A histidine on a beta strand, flanked by an alanine and a leucine, is the most distinctive residue of this site on a BolA-like protein from Ustilaginomycotina. Nearby, a helix offers proline, valine and alanine side chains. The binder is a nanobody, numbered sequentially along its chain rather than by antibody convention. Every structure and effect described here comes from computational prediction, not measurement.

Target sequence: MSVEESIRAKLTGEFSPAHLFIRNDSSKHAHHAAMVAQGGGNGETHFFVELVSDAFAGKTHIARHRAVNALLAPEFERGLHALSLRLKTPAEVAKEQQGCCSSQA

Starting nanobody: EVQLVESGGGLVQAGGSLRLSCVASGISSRTYQLAWYRQPPGNERDWVATIYTEQKNDADSVKGRFTVSRDNAKNTLYLQMNSLEPEDTATYYCWDWRKRIWGQGTLVTVSS

The predicted pose of the binder on its target:
Amino acid sequence: MSVEESIRAKLTGEFSPAHLFIRNDSSKHAHHAAMVAQGGGNGETHFFVELVSDAFAGKTHIARHRAVNALLAPEFERGLHALSLRLKTPAEVAKEQQGCCSSQA
Amino acid sequence: EVQLVESGGGLVQAGGSLRLSCVASGISSRTYQLAWYRQPPGNERDWVATIYTEQKNDADSVKGRFTVSRDNAKNTLYLQMNSLEPEDTATYYCWDWRKRIWGQGTLVTVSS
């Protein structure tokens, strides 16, 4: 099972997301000093994750990050180097668009 | 130009069923990033259900009563609503997670 597949399965199982988007950004970071020392990594070292879930209701930004990072600790042992996270509730998403861009930009 | 158009709303008796449609125009074969929300009168929009990849998730309040599905050939997302209750009365909206746009909404009224 790839690192990406493992992240997807764990996030799906733990948070029952309204929306989950995972993008592999590893090629953008192959020249990074830590990645150069590892021979450019294994191609699954950097991910962007957008996760929208009611499970985040009532949790601070820091608490959300800590929960995701704790869940994915084994993946950090398997070569995952960095996660860029956008962690929202569905209600937060709905409010973001009501205030600005309902007419479509 | 992307648009989402909901249809299928109406008046239905409690215990009844209704099927909503959301047609996405301007983007072919891009239904995997759509969701249903609803807005009860005087309240905020609540998430109802999403289909992404092959997985389906729904809100606890509708668990087991609503089924989301899609027809990729028609760029259409469906919401099959069964065992309707008066608290399901709301305007139902289609939402595109990628384009971050709403449809116009379709009103569902459930009478007792």

At the start, the nanobody's framework residues Tyr37, Trp47 and Trp102 cover the target's Ala18, Pro90, Ala94 and Gln97, with Tyr37 hydrogen-bonded to the Pro90 backbone. In CDR2, Thr50 and Asn57 bond to the target backbone at Ala18 and Pro17, respectively. In CDR3, Trp95 rests on the target's Val93 and Gln97, and Trp97 lies against its Ala18, His19, Val52 and Val93. Each mutant is made from, and compared with, the best design so far, called the incumbent.

## Mutant 1: K99Y

With K99Y, predicted affinity falls below that of the incumbent, the starting nanobody. Neither lysine nor tyrosine at this CDR3 position keeps a steady hold on the target, so the contacts do not explain the loss. Lys99 stays.

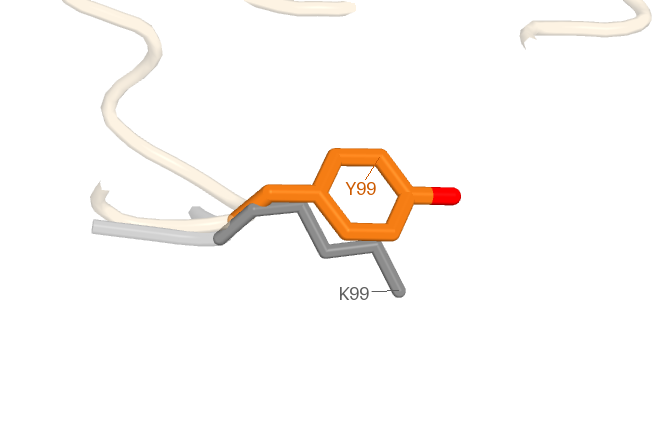
K99Y is shown with no target residue near enough to draw; close-ups show old side chains in gray, new ones in orange and target residues in blue. Each close-up shows one of several predicted models, with close polar atoms joined by dashes; the text goes by what most predictions agree on, which may be fewer bonds.

## Mutant 2: Y52F, N57Q, W97Y, R100P

This variant is expected to be far less able to bind, and it cannot be placed reliably on the target. It alters the nanobody's backbone-binding Asn57, its broadly engaged Trp97, its lightly touching Tyr52, and Arg100, which sits near the target's like-charged Arg86. No single edit can be blamed, and none is kept.

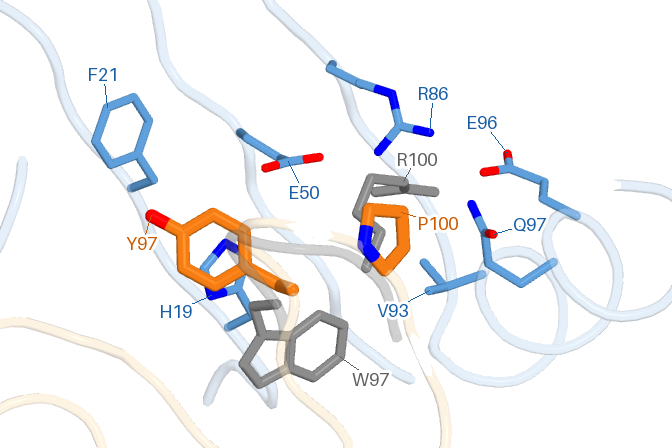
W97Y and R100P, laid onto the incumbent's pose, appear with target His19, Glu50, Arg86 and Val93.

## Mutant 3: T50V, Q55E, R100Q, I101T

This combination is predicted to bind much less strongly and is dropped. Its position on the target is uncertain. Valine resembles the nanobody's Thr50 in shape but lacks a hydroxyl, which may cost the bond to target Ala18. Removing the charge of Arg100 near target Arg86 does not rescue the set. The nanobody's Gln55 and Ile101 have little or no contact to lose.

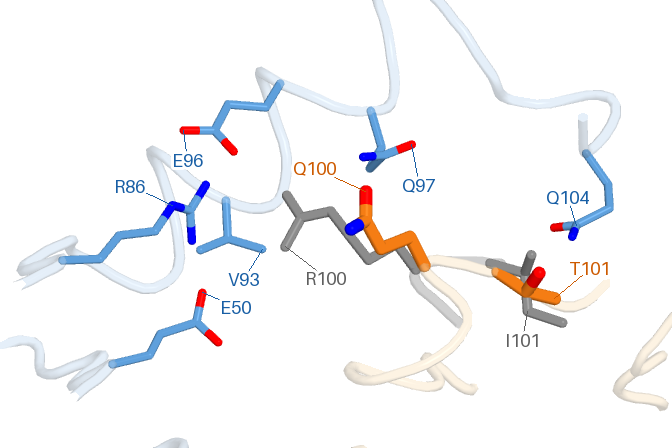
R100Q and I101T, superposed on the incumbent's pose, appear with target Glu50, Arg86 and Gln97.

## Mutant 4: W95H, W97N, K99L, I101S

With these CDR3 edits, the nanobody is computed to bind far less tightly than the incumbent, and no dependable complex emerges. Smaller, polar side chains replace both tryptophans that cover the target's Val93, plausibly leaving too little nonpolar surface. The other replaced residues have no steady contacts. The set is discarded.

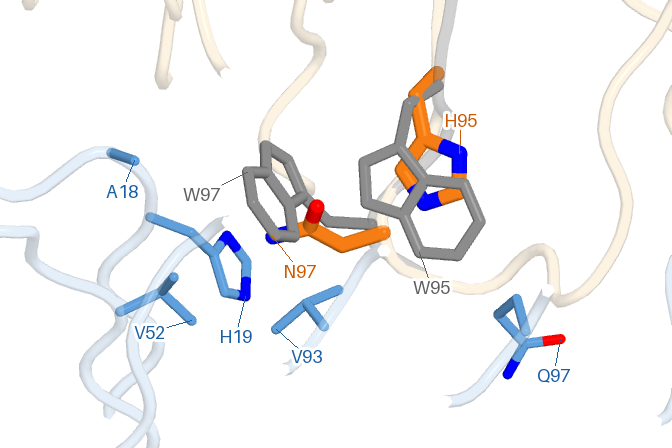
W97N and W95H, overlaid on the incumbent's pose, appear with target Ala18, His19, Val52, Val93 and Gln97.

## Mutant 5: W97L

Under W97L alone, modelled affinity drops sharply. The nanobody's Trp97 spans target Ala18, His19, Val52 and Val93, joining strand to helix; with leucine, the complex has no trustworthy arrangement. Hydrophobicity alone appears insufficient, perhaps because the spot needs the broad, flat indole. Trp97 stays.

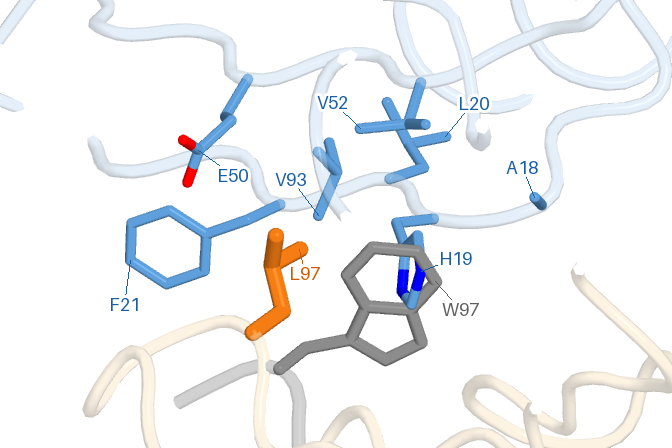
W97L is shown with target Ala18, His19, Val52 and Val93.

## Mutant 6: E54G, Q55G, D58Y, R98Y

This variant is expected to be better able to bind. In CDR3, Tyr98 settles against the target's His19, whereas arginine has no steady partner. The edited CDR2 positions make no lasting contact, and Gln55's faint touch on target Thr12 disappears. Elsewhere, the nanobody's Gln33 and Asn57 gain hydrogen bonds to the target backbone at Leu20 and Ser16, respectively.

Aromatic contact with histidine is an attractive explanation, but the edits share the credit. All four enter the new incumbent, which also shows Trp97 bonding to the target's Ala18 backbone and Arg100 pairing with its Glu50.

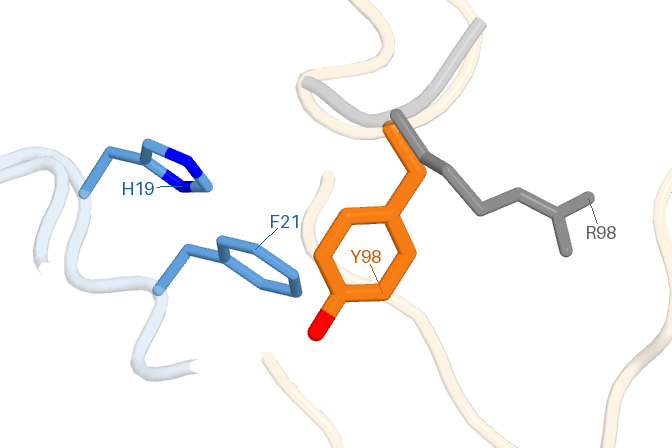
R98Y is shown with target His19 and Phe21.

## Mutant 7: W95L

The W95L variant is predicted to bind less strongly. Tryptophan here lies on the target helix at Val93 and Gln97, while leucine only grazes His19 and Val93. The nanobody's Tyr37 trades its bond to the Pro90 backbone for one to His19, and Trp97 and Tyr98 lose packing against Ala18 and His19, respectively. The large ring may brace its neighbours, so that the new contacts fail to compensate. Trp95 stays.

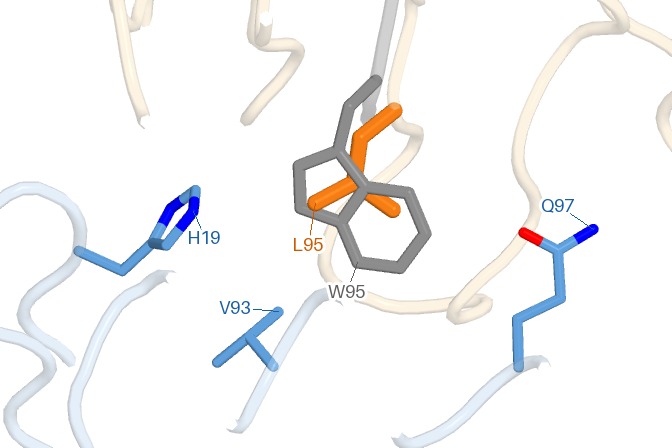
W95L is shown with target His19, Val93 and Gln97.

## Mutant 8: W97F, R100Q

This pair is computed to bind much less tightly than the incumbent, with no reliable binding geometry. Phenylalanine lacks the ring NH with which Trp97 probably bonds to target Ala18, and glutamine cannot form Arg100's salt bridge to target Glu50. Either loss could matter, and neither edit is kept.

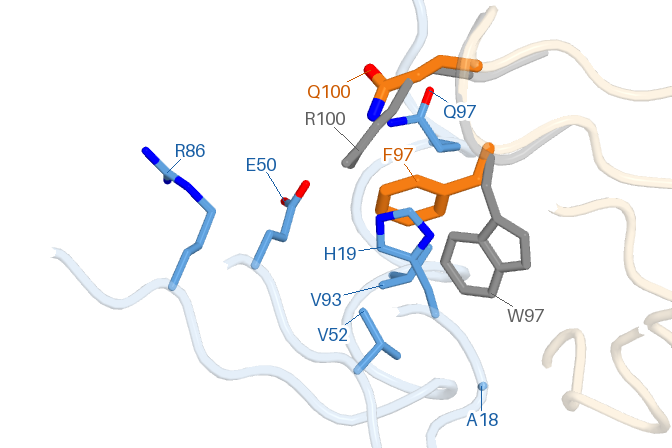
W97F and R100Q are shown with target Ala18, His19, Glu50 and Arg86.

## Mutant 9: Y32N, K56A

With Y32N and K56A, predicted affinity improves. Neither position, in CDR1 and CDR2 respectively, steadily touches the target before or after. The nanobody's Thr50 regains packing against target Ala18, while Asn57 loses its bond to Ser16. These small shifts do not clearly account for the gain. Both edits are carried into the new incumbent.

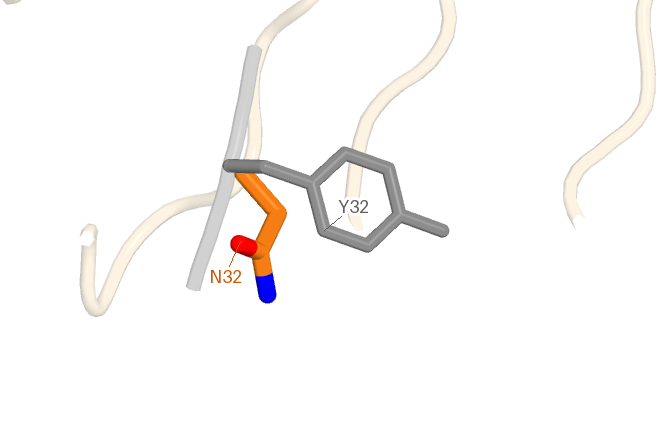
Y32N is shown with no target residue close enough to draw.

## Mutant 10: W97Y, Y98W

Exchanging these aromatics is expected to leave the nanobody far less able to bind. Tyr97 keeps contact with target His19 and Val93 but loses Ala18 and Val52, and Trp98 rests on Phe21 instead of His19. The binder shifts, breaking Tyr37's bond to the target's Pro90 and bringing Arg100 near its like-charged Lys88. The placement of each ring seems to matter more than total aromatic area. The incumbent stands.

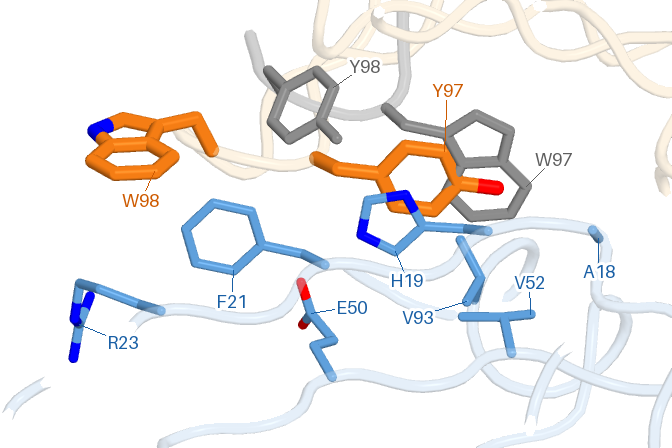
W97Y and Y98W are shown with target Ala18, His19, Phe21 and Val93.

## Mutant 11: W97F

The W97F variant is predicted to bind far less strongly. Phenylalanine touches target His19, Glu50 and Val52, but gives up Ala18, including the backbone hydrogen bond, and Val93. The nanobody's Tyr37 also loses its bond to Pro90, though Asn57 recovers Ser16. Together with W97L, this suggests that both the reach and the hydrogen-bond donor of the indole count. Trp97 remains.

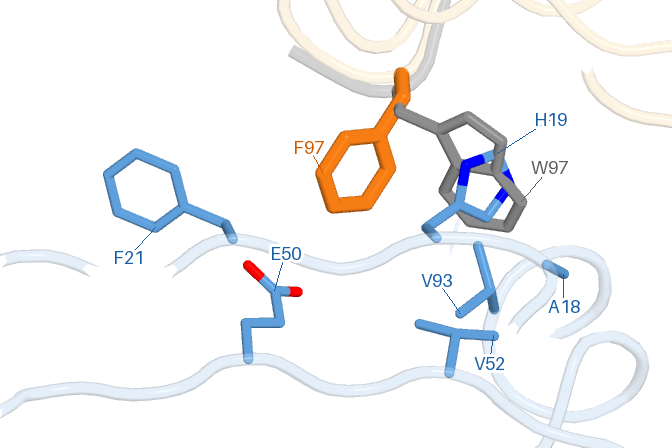
W97F is shown with target Ala18, His19, Glu50, Val52 and Val93.

## Mutant 12: Q33Y, T50W, W97L, Y98I

This mutant is modelled as binding far less tightly than the incumbent, without a credible placement. Bulky rings replace the nanobody's Gln33 and Thr50, which hydrogen-bond along the target strand from Ala18 to Leu20, and aliphatic chains replace both CDR3 rings on His19. Since W97L is already costly alone, little can be learned about the other edits. All are dropped.

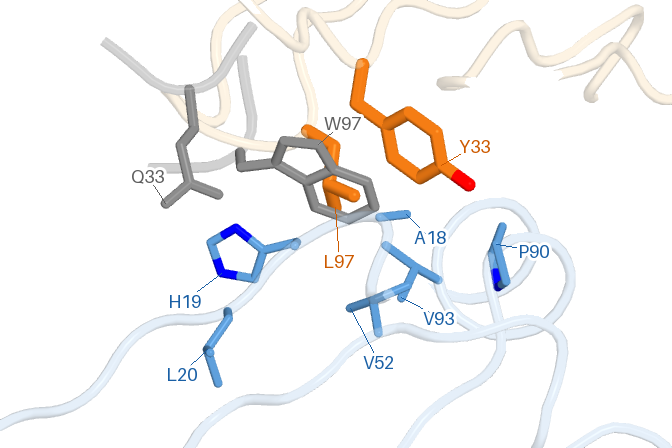
W97L and Q33Y are shown with target Ala18, His19, Leu20 and Val93.

## Mutant 13: R100N

Under R100N, computed affinity diminishes greatly. Arginine forms a salt bridge with the target's Glu50; the shorter, neutral asparagine instead hydrogen-bonds to target Gln97. New contacts form at target His19 and Pro17, but the bonds from the nanobody's Gln33 to His19, Tyr37 to Pro90 and Trp97 to Ala18 are lost. The charge pair may hold the whole interface in register. Arg100 stays.

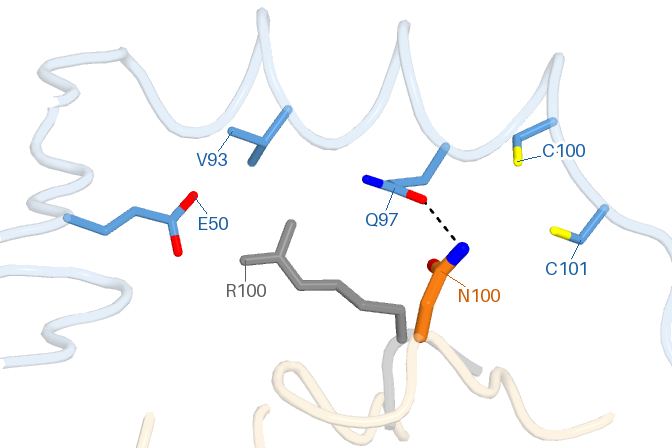
R100N is shown with target Glu50, Val93 and Gln97.

## Mutant 14: T50Y, N57R, W97R, R100E

This variant is expected to be much less able to bind, and its placement is unresolved. Larger residues replace the nanobody's backbone-binding Thr50 and Asn57, a charge enters the largely nonpolar seat of Trp97, and Glu100 would face the target's like-charged Glu50. Any of these could contribute, and none is kept.

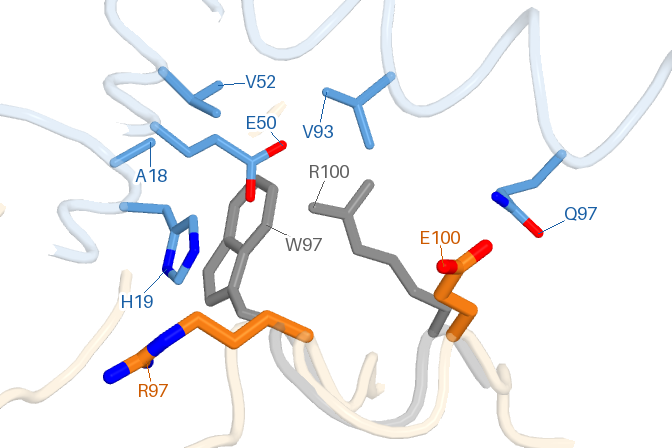
W97R and R100E, laid onto the incumbent's pose, appear with target His19, Glu50, Val52 and Val93.

## Mutant 15: W95V, Y98N

This pair is predicted to bind much less strongly. Neither smaller residue holds the target, so contacts with Val93 and Gln97 on one side, and His19 on the other, disappear. As in W95L, the nanobody's Tyr37 switches from Pro90 to His19, which supports a bracing role for Trp95. Gln33 and Trp97 also lose hydrogen bonds to the target strand. The incumbent is retained.

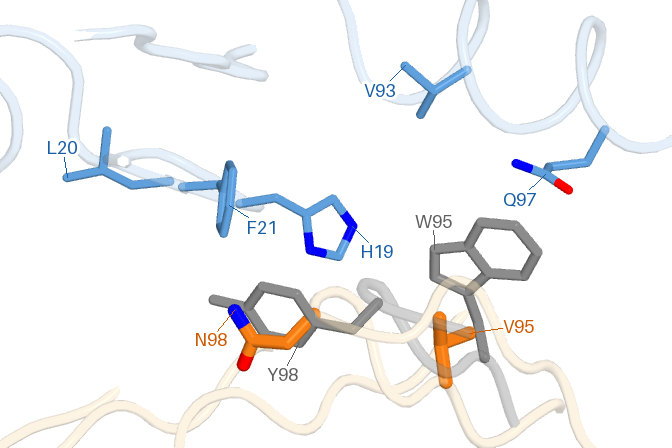
W95V and Y98N are shown with target His19, Val93 and Gln97.

## Mutant 16: Q33M, Y98F

With these edits, the nanobody is computed to bind far less tightly than the incumbent, and no convincing complex forms. Methionine cannot reproduce the amide bonds from the nanobody's Gln33 to target His19 and the Leu20 backbone, while phenylalanine keeps Tyr98's ring without its hydroxyl. The amide is the likelier loss, though neither edit is tested alone. Both are dropped.

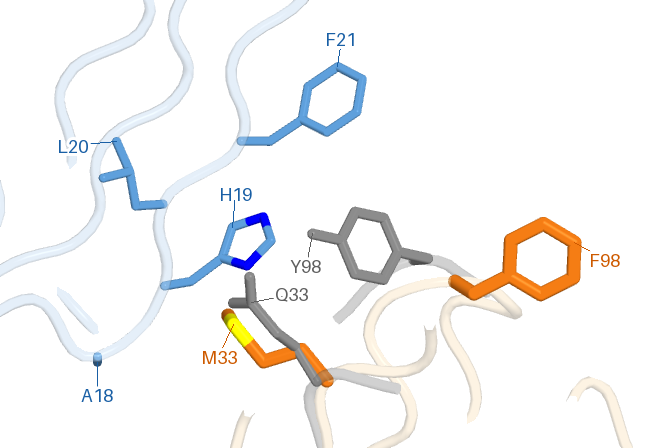
Q33M and Y98F, superposed on the incumbent's pose, appear with target Ala18, His19, Leu20 and Phe21.

## Mutant 17: Y52F

With Y52F, modelled affinity rises above the incumbent's. Tyrosine at this CDR2 position has no steady contact, whereas phenylalanine lies against the target's His19. Shedding the hydroxyl may let the ring approach without burying a polar group. The same edit is part of mutant 2, where its companions may mask any benefit. It joins the new incumbent.

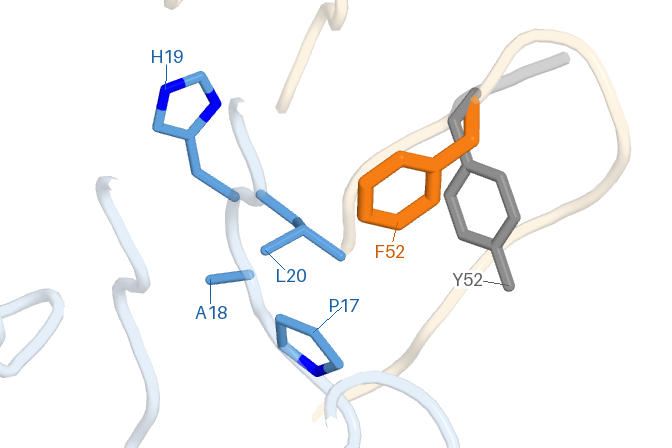
Y52F is shown with target Pro17, Ala18, His19 and Leu20.

## Mutant 18: T50I

The T50I variant is expected to be far less able to bind, and cannot be positioned with confidence. The nanobody's Thr50 both touches target Ala18 and hydrogen-bonds to its backbone. Isoleucine keeps the branching but adds bulk and removes the hydroxyl. A small polar side chain seems needed, consistent with the mutants carrying valine, tryptophan or tyrosine here. Thr50 stays.

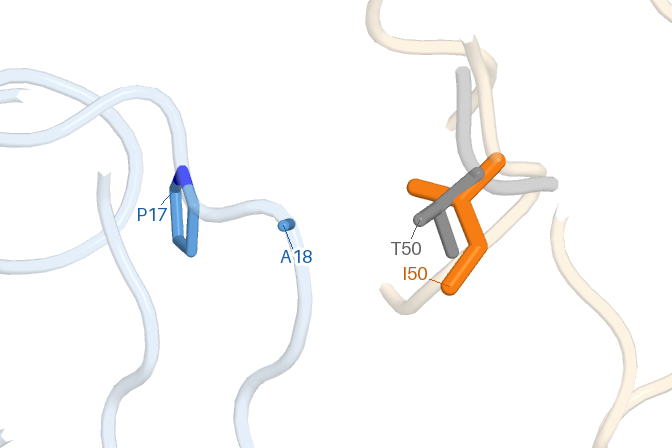
T50I, overlaid on the incumbent's pose, appears with target Pro17 and Ala18.

## The resulting design

The best design is mutant 17, which carries Y32N, Y52F, E54G, Q55G, K56A, D58Y and R98Y. It is predicted to bind far better than the start, through a confidently modelled interface. There the nanobody's Glu44 also pairs with target Lys95, while Tyr98 no longer shows a steady contact.

Final nanobody: EVQLVESGGGLVQAGGSLRLSCVASGISSRTNQLAWYRQPPGNERDWVATIFTGGANYADSVKGRFTVSRDNAKNTLYLQMNSLEPEDTATYYCWDWYKRIWGQGTLVTVSS

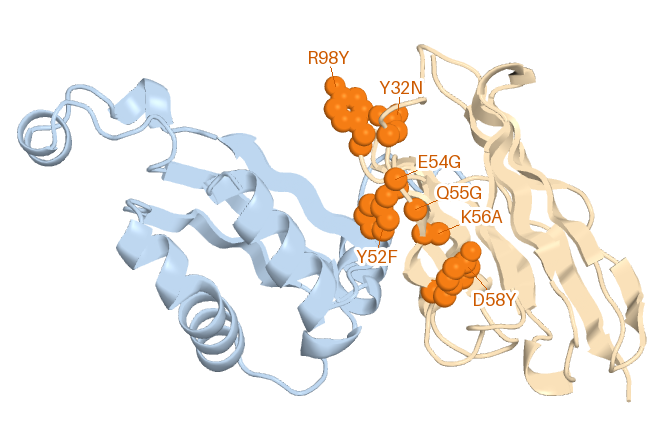
The final complex shows the target in pale blue, the nanobody in pale orange, and side chains that differ from the start as orange spheres.

## What this target wants

The predictions favor a binder that grips strand and helix together. Tryptophan at nanobody position 97 bridges them, and another at 95 covers the helix, alongside the framework's Tyr37, Trp47 and Trp102, which are never varied. Arginine at 100 suits the target's Glu50, and phenylalanine at 52 suits its His19. The target backbone from Pro17 to Leu20 calls for polar partners, supplied by Thr50, Gln33 and Asn57, with the clearest evidence for Thr50.

The predictions argue against shrinking either CDR3 tryptophan, even to another aromatic at 97, against removing the positive charge at 100, and against replacing the strand's hydrogen-bond partners with nonpolar groups. They leave more room for change at the margins, provided the central contacts stay in place.